The target was an HTH LytTR-type domain-containing protein from Draconibacterium, possibly a single domain of it.

Target sequence: MQRIIITTARYSELVNTQTIVYCKAEGSYTRLVLENNKQILISRNLSWLENFIESSLFIRPHRSFLVNLGYINRVFVNEGKIGLTKGVDIPVSRYKSKQVLEALHKFCLE

Starting minibinder: MLTEDEALYLAAKRAKRAQEAKGIKIVMSIAKALKLEGETYVFKVVMQDENGNEIIKIVRVPKSDNLNQ

The predicted pose of the binder on its target:
Amino acid sequence: MQRIIITTARYSELVNTQTIVYCKAEGSYTRLVLENNKQILISRNLSWLENFIESSLFIRPHRSFLVNLGYINRVFVNEGKIGLTKGVDIPVSRYKSKQVLEALHKFCLE
Amino acid sequence: MLTEDEALYLAAKRAKRAQEAKGIKIVMSIAKALKLEGETYVFKVVMQDENGNEIIKIVRVPKSDNLNQ
């Protein structure tokens, strides 16, 4: 169970990465959306964060999104998106569909 | 004895203080555990200064350390 601490000018926050639902690229910034609807903005791009976490819990279905596999409720194969808990839909690049399904299959077997 | 979470917090705090003591303002940091070597936690702390420069420190925190220090 990986924990990280994120310190900004306004706060320090201890985050269990299992509670991160998804991360969204916002220019040079990344927004982390937690399961309690809290959001954290960090001044690092999404690729940096993906490499820093280095966890098989997360998949990159689209250049703008890093998604926690444990929060995926459904895959809309013909629509190129995945549905998360709480009704959030995440686009899936058409080159990533197989990777998303394979990652979900491995995650469910673990 | 410190828990890993307390030590992680302390590692981030100490790394920031060390930079600020040199006159470098840290505007953001992210840290994670790397390993436990005996009775000492080892953390990676990545900091960003006000000019966007990245500063990376490996910080060691003994379990016996003082949270208020």

All structures and binding outcomes here were computational predictions, not laboratory measurements.

Round 1 tried L8F+K32H. The binder's helical Leu8 lay against target Arg3, Ile4 and Ile5, while its Lys32 touched target Phe52, hydrogen-bonded to that residue's backbone and formed a salt bridge with target Glu54. Per the model, the pair probably impaired recognition severely. The variant could not be placed reliably. A bulkier ring or the loss of lysine's reach and charge could have been responsible.

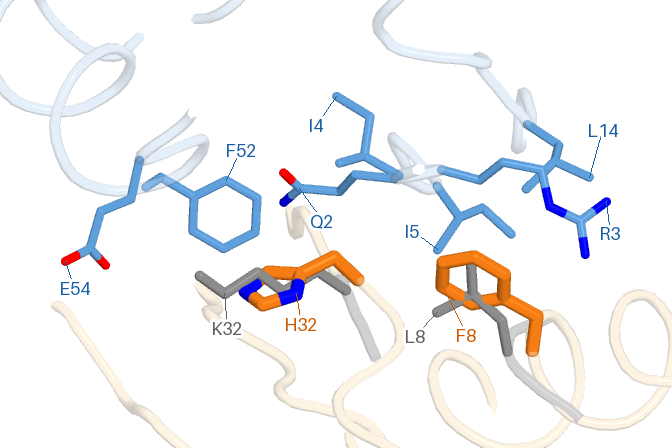
L8F+K32H near target Arg3, Ile5, Phe52 and Glu54, with old side chains gray, new ones orange and target residues blue. Here and below, any dashes link polar atoms that lie close in one sampled model; the text goes by what most predictions agree on, which may be fewer bonds.

Round 2 tried E54W on the binder's third strand, where Glu54 hydrogen-bonded to target Trp48. For this binder, the change was predicted to hinder binding greatly. No dependable complex emerged. Tryptophan probably could not replace the carboxylate as a hydrogen-bond acceptor, and its bulk may have been hard to accommodate.

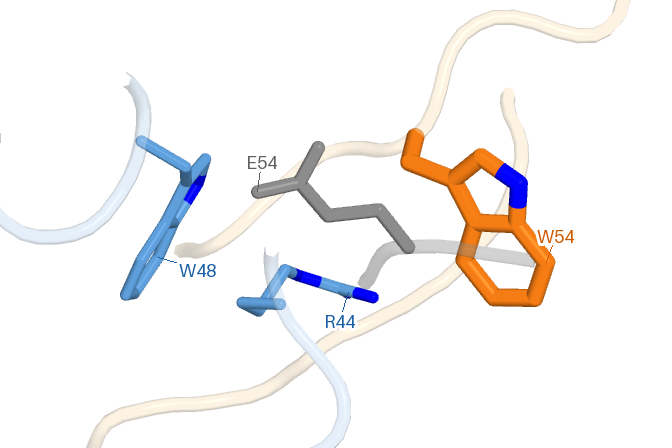
E54W laid onto the earlier design's pose, beside target Arg44 and Trp48.

Round 3 tried Y9W+E54R, replacing the binder's helical Tyr9, which rested on target Ile5, and its Glu54, the partner of target Trp48. When these were introduced into the incumbent, predicted binding weakened. The binding geometry was uncertain. A positive charge near target Arg44 may have been unfavorable, though the larger ring at position 9 could also have contributed.

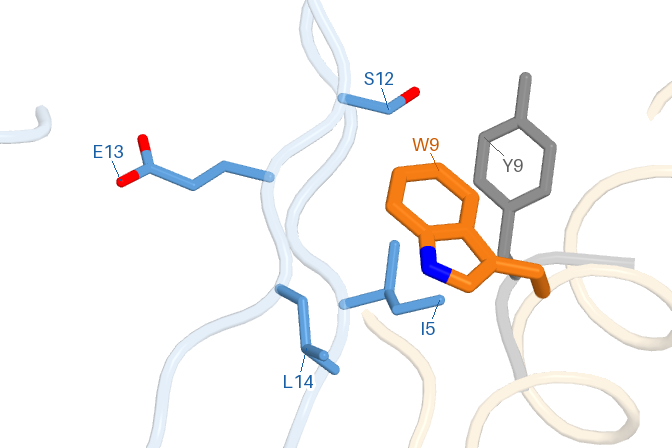
Y9W with target Ile5, Ser12, Glu13 and Leu14.

Round 4 tried S29Y+A31V on the binder's first strand, where Ser29 and Ala31 made backbone hydrogen bonds with target Thr7 and Ile5, respectively. Per the model, the pair probably impaired recognition. No trustworthy pose was found. One or both larger side chains may have obstructed the pairing of the strands.

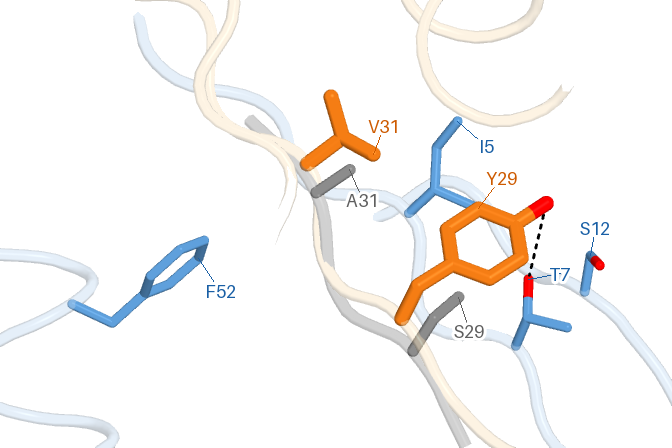
S29Y+A31V with target Ile5, Thr7, Ser12 and Phe52.

Round 5 tried D5A. The binder's helical Asp5 touched target Leu14 and formed a salt bridge with target Arg3. For this binder, the change was predicted to be binding-neutral. Ala5 only grazed those residues; elsewhere, binder Met28 reached target Arg44 and binder Glu54 lost its bond to target Trp48. The Arg3 salt bridge appeared dispensable, and the starting design remained the incumbent.

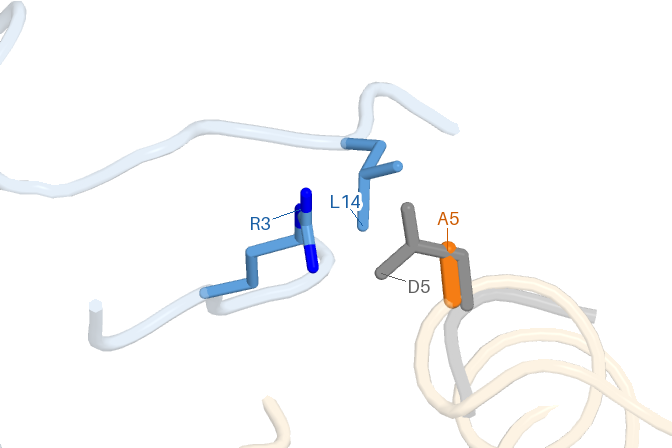
D5A with target Arg3 and Leu14.

Round 6 tried V46A on the binder's second strand, where Val46 sat against target Trp48 and Phe52. When it was introduced into the incumbent, predicted binding improved. Ala46 kept both aromatic contacts, binder Lys44 gained contact with Phe52, and binder Gln48 bonded to the backbone of target Ser43. The smaller side chain probably let the sheet settle closer. This variant became the incumbent.

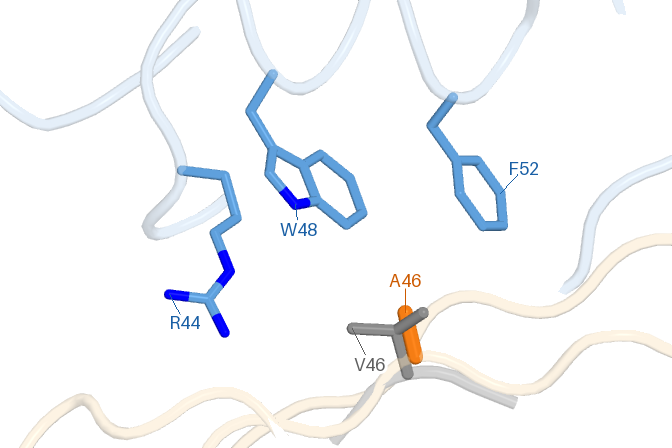
V46A with target Arg44, Trp48 and Phe52.

Round 7 tried A12V in the binder's helix, where Ala12 only brushed target Ile5. Per the model, the change probably left recognition intact. Val12 lightly touched target Ile5 and Thr7, while binder Leu8 lost contact with target Arg3 and Ile4. The added bulk seemed to bring no close packing and was not kept.

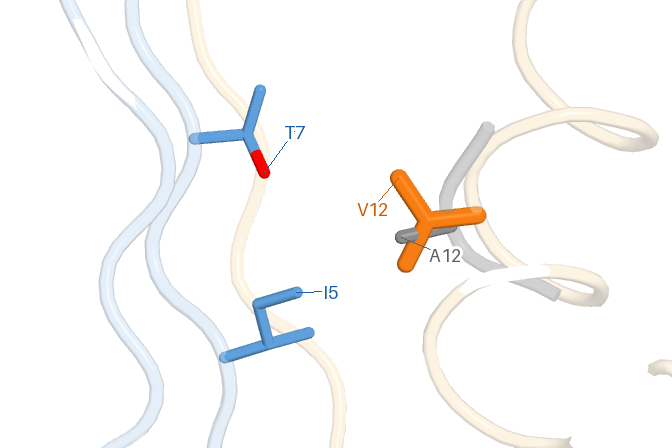
A12V with target Ile5 and Thr7.

Round 8 tried Y9F+Q48E. Binder Tyr9 rested on target Ile5, and binder Gln48 touched target Arg44 and hydrogen-bonded to both the side chain and backbone of target Ser43. For this binder, the pair was predicted to be binding-neutral. Phe9 kept the Ile5 contact, suggesting that the hydroxyl was unnecessary. Glu48 gained a salt bridge with Arg44 but lost the bond to Ser43's backbone, perhaps an even trade. Neither change was kept.

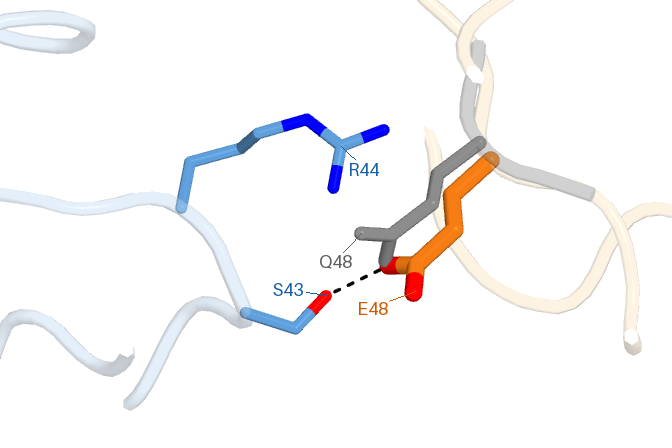
Q48E with target Ser43 and Arg44.

Round 9 tried M28L on the binder's first strand, where Met28 lay against target Ile42 and Ser43. When it was introduced into the incumbent, predicted binding was essentially unchanged. Leu28 touched the same residues, so one nonpolar side chain apparently served as well as the other. Methionine stayed.

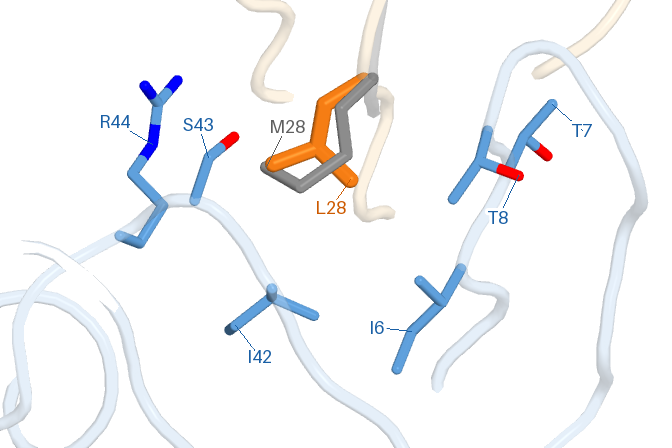
M28L with target Ile42, Ser43 and Arg44.

Round 10 tried S29P+I30V. Binder Ser29 paired with the backbone of target Thr7, and binder Ile30 nestled among target Ile4, Ile6, Ile42, Trp48 and Phe52. Per the model, the pair probably impaired recognition. Pro29 kept a backbone bond to Thr7 and lay against it, but Val30 no longer reached Ile4 or Ile42. An underfilled hydrophobic pocket was a plausible cause, as was proline's poor fit to strand geometry.

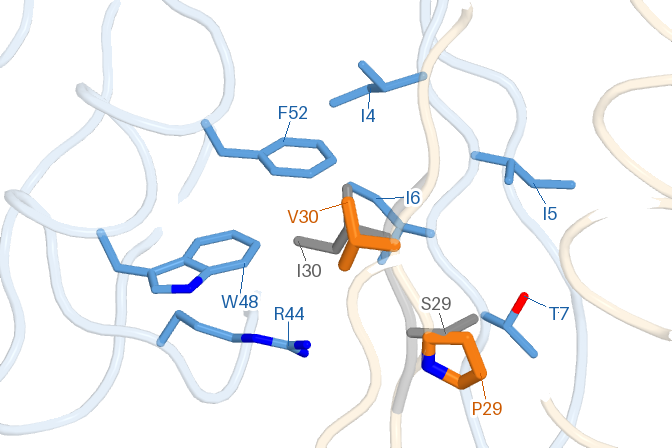
S29P+I30V with target Ile4, Ile6, Thr7, Trp48 and Phe52.

Round 11 tried M28E+S29V, replacing binder Met28, beside target Ile42 and Ser43, and binder Ser29, paired with target Thr7. For this binder, the pair was predicted to help binding greatly. Glu28 kept methionine's contacts, hydrogen-bonded to the side chain and backbone of Ser43, and formed a salt bridge with target Arg44. Val29 preserved the backbone pairing, and binder Ile30 exchanged target Ile4 for Arg44. Charge complementarity and valine's preference for strands could both have helped, and both changes entered the incumbent.

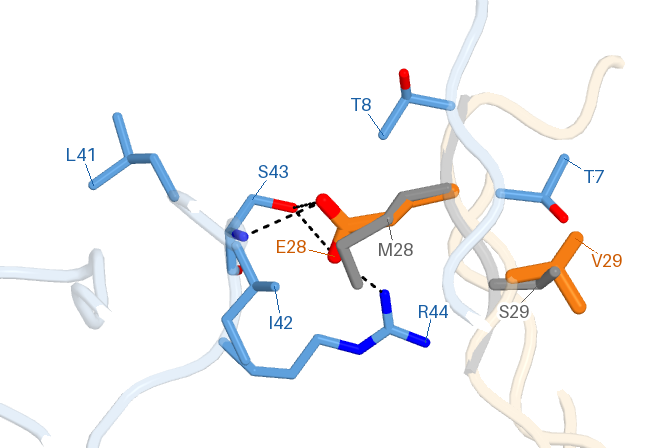
M28E+S29V with target Thr7, Ile42, Ser43 and Arg44.

Round 12 tried A31G+A33V on the binder's first strand. Ala31 made a backbone hydrogen bond with target Ile5, and Ala33 skimmed target Arg3. When these were introduced into the incumbent, predicted binding improved. Both positions kept their contacts, while binder Leu8 gained target Leu14 and binder Ala12 closed in on Ile5. Removing the methyl at position 31 may have let the helix approach, although valine's contribution could not be separated. Both were carried forward.

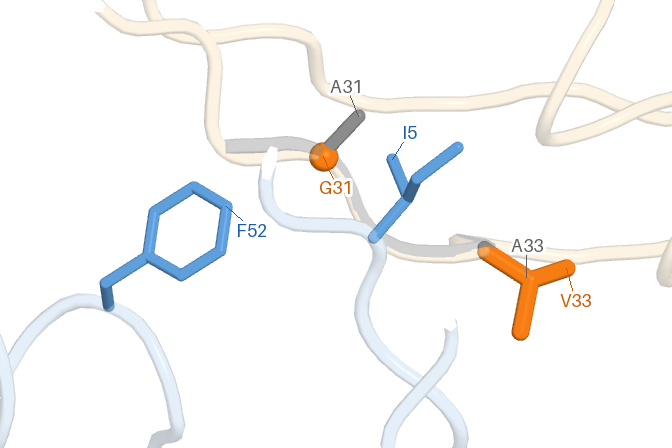
A31G+A33V with target Ile5 and Phe52.

Round 13 tried V27Y+K32L. Binder Val27 lay at the fringe of target Thr7, Thr8 and Ala9, while binder Lys32 engaged target Phe52 and Glu54. Per the model, the pair probably impaired recognition severely. Tyr27 remained peripheral. Leu32 touched target Gln2, Ile4 and Phe52 but lost lysine's hydrogen bond and salt bridge. That loss seemed the likelier cause, and a new backbone bond from binder Val33 to target Arg3 apparently did not compensate.

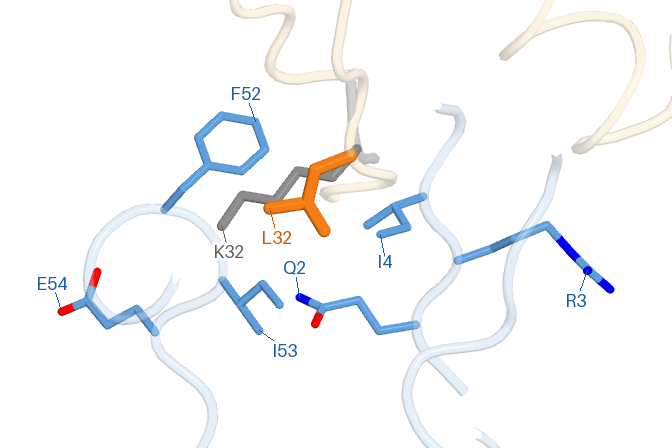
K32L with target Gln2, Ile4, Phe52 and Glu54.

Round 14 tried K32V+A46L. Binder Lys32 held target Phe52 and Glu54, and binder Ala46 touched target Trp48 and made a backbone hydrogen bond to target Arg44. For this binder, the pair was predicted to hinder binding greatly. The model found no convincing arrangement. Valine could not supply lysine's polar bonds, and leucine may have crowded a site that had favored a smaller residue.

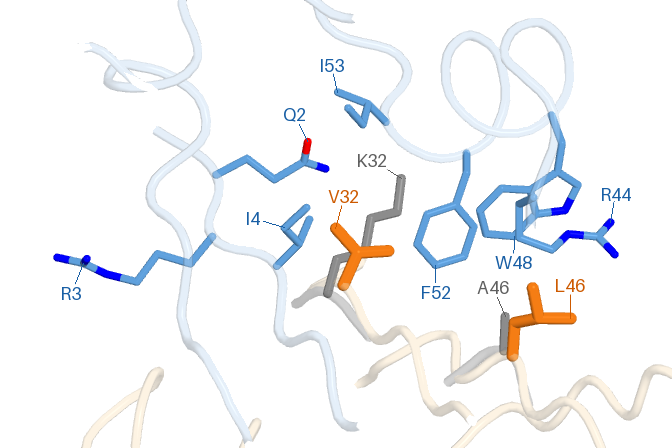
K32V+A46L with target Ile4, Arg44, Trp48 and Phe52.

Round 15 tried A46L+Q48M on the binder's second strand. Ala46 contacted target Arg44 and Trp48, while Gln48 touched Arg44 and hydrogen-bonded to target Ser43. When these were introduced into the incumbent, predicted binding weakened sharply. Leu46 kept alanine's contacts and reached target Phe52, but binder Lys44 lost Phe52 and binder Ile30 lost Arg44. Met48 stayed against Ser43 and Arg44 without hydrogen bonds. Crowding, lost polar bonds or both could have explained the drop.

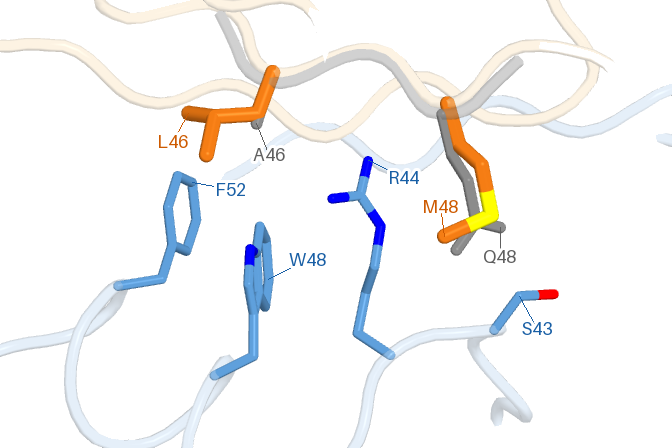
A46L+Q48M with target Ser43, Arg44, Trp48 and Phe52.

Round 16 tried A12S+V27Q. Binder Ala12 rested on target Ile5, and binder Val27 made only glancing contact with target Thr7, Thr8 and Ala9. Per the model, the pair probably left recognition intact. Ser12 still met Ile5, Gln27 stayed at the margin, and binder Val29 lost its packing against Thr7. Both sites seemed to tolerate these polar residues, but the incumbent stood.

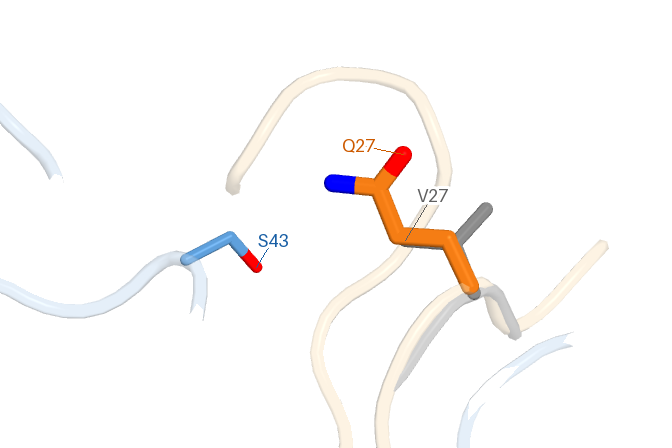
V27Q with target Ser43.

Round 17 tried G31L, where binder Gly31 paired with the backbone of target Ile5. For this binder, the change was predicted to hinder binding greatly. Leu31 kept that bond and added side-chain contact with Ile5. In the binder's helix, Glu4 gained a salt bridge with target Arg3, but Asp5 lost its packing against Arg3 and Leu8 lost target Ile4 and Leu14. Leucine probably pushed the helix aside, consistent with the outcomes of the earlier pairs containing valine and glycine here.

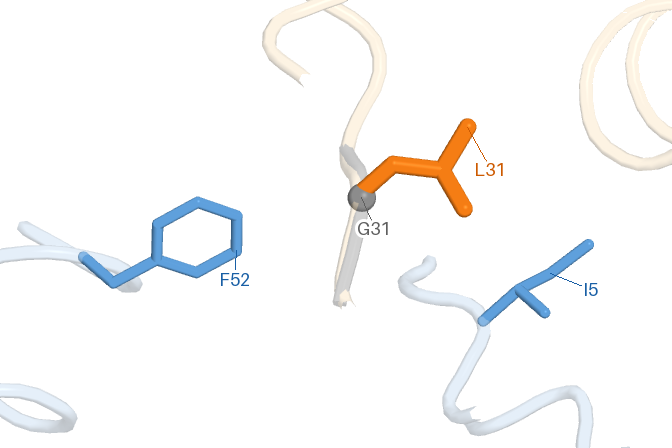
G31L with target Ile5 and Phe52.

The best design was the incumbent from round 12, carrying M28E+S29V+A31G+A33V+V46A. It was predicted to bind far better than the start, with a confidently modelled interface.

Final minibinder: MLTEDEALYLAAKRAKRAQEAKGIKIVEVIGKVLKLEGETYVFKVAMQDENGNEIIKIVRVPKSDNLNQ

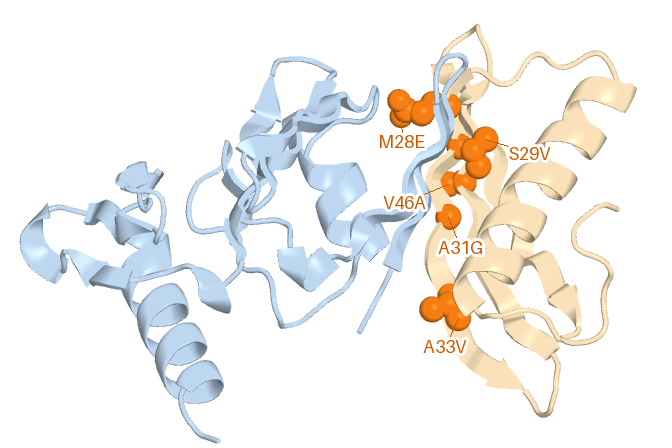
The whole final complex, with the target pale blue, the binder pale orange and side chains that differ from the start as orange spheres.

For this target, the predictions favored a binder strand paired with target Ile5 and Thr7 through positions 31 and 29, with Ile30 between them filling the hydrophobic patch of target Ile6, Ile42, Trp48 and Phe52. Position 29 suited valine, while position 31 did best with glycine, apparently leaving room for the binder's Leu8, Tyr9 and Ala12 to cover target Ile5. Binder position 46 likewise favored a small side chain, alanine, against target Trp48.

Around that core, the predictions favored polar partners: binder Glu28 and Gln48 for target Ser43 and Arg44, binder Glu54 for target Arg44 and Trp48, and binder Lys32 for target Phe52 and Glu54. Every variant lacking Lys32 fared far worse, although each carried a second change. Binder positions 5, 12 and 27 accepted some substitutions without predicted gain. The main things to avoid were bulk at binder positions 31 and 46 and replacement of the binder's Glu54, and more tentatively, shortening Ile30 or putting nonpolar residues at positions 32 and 48.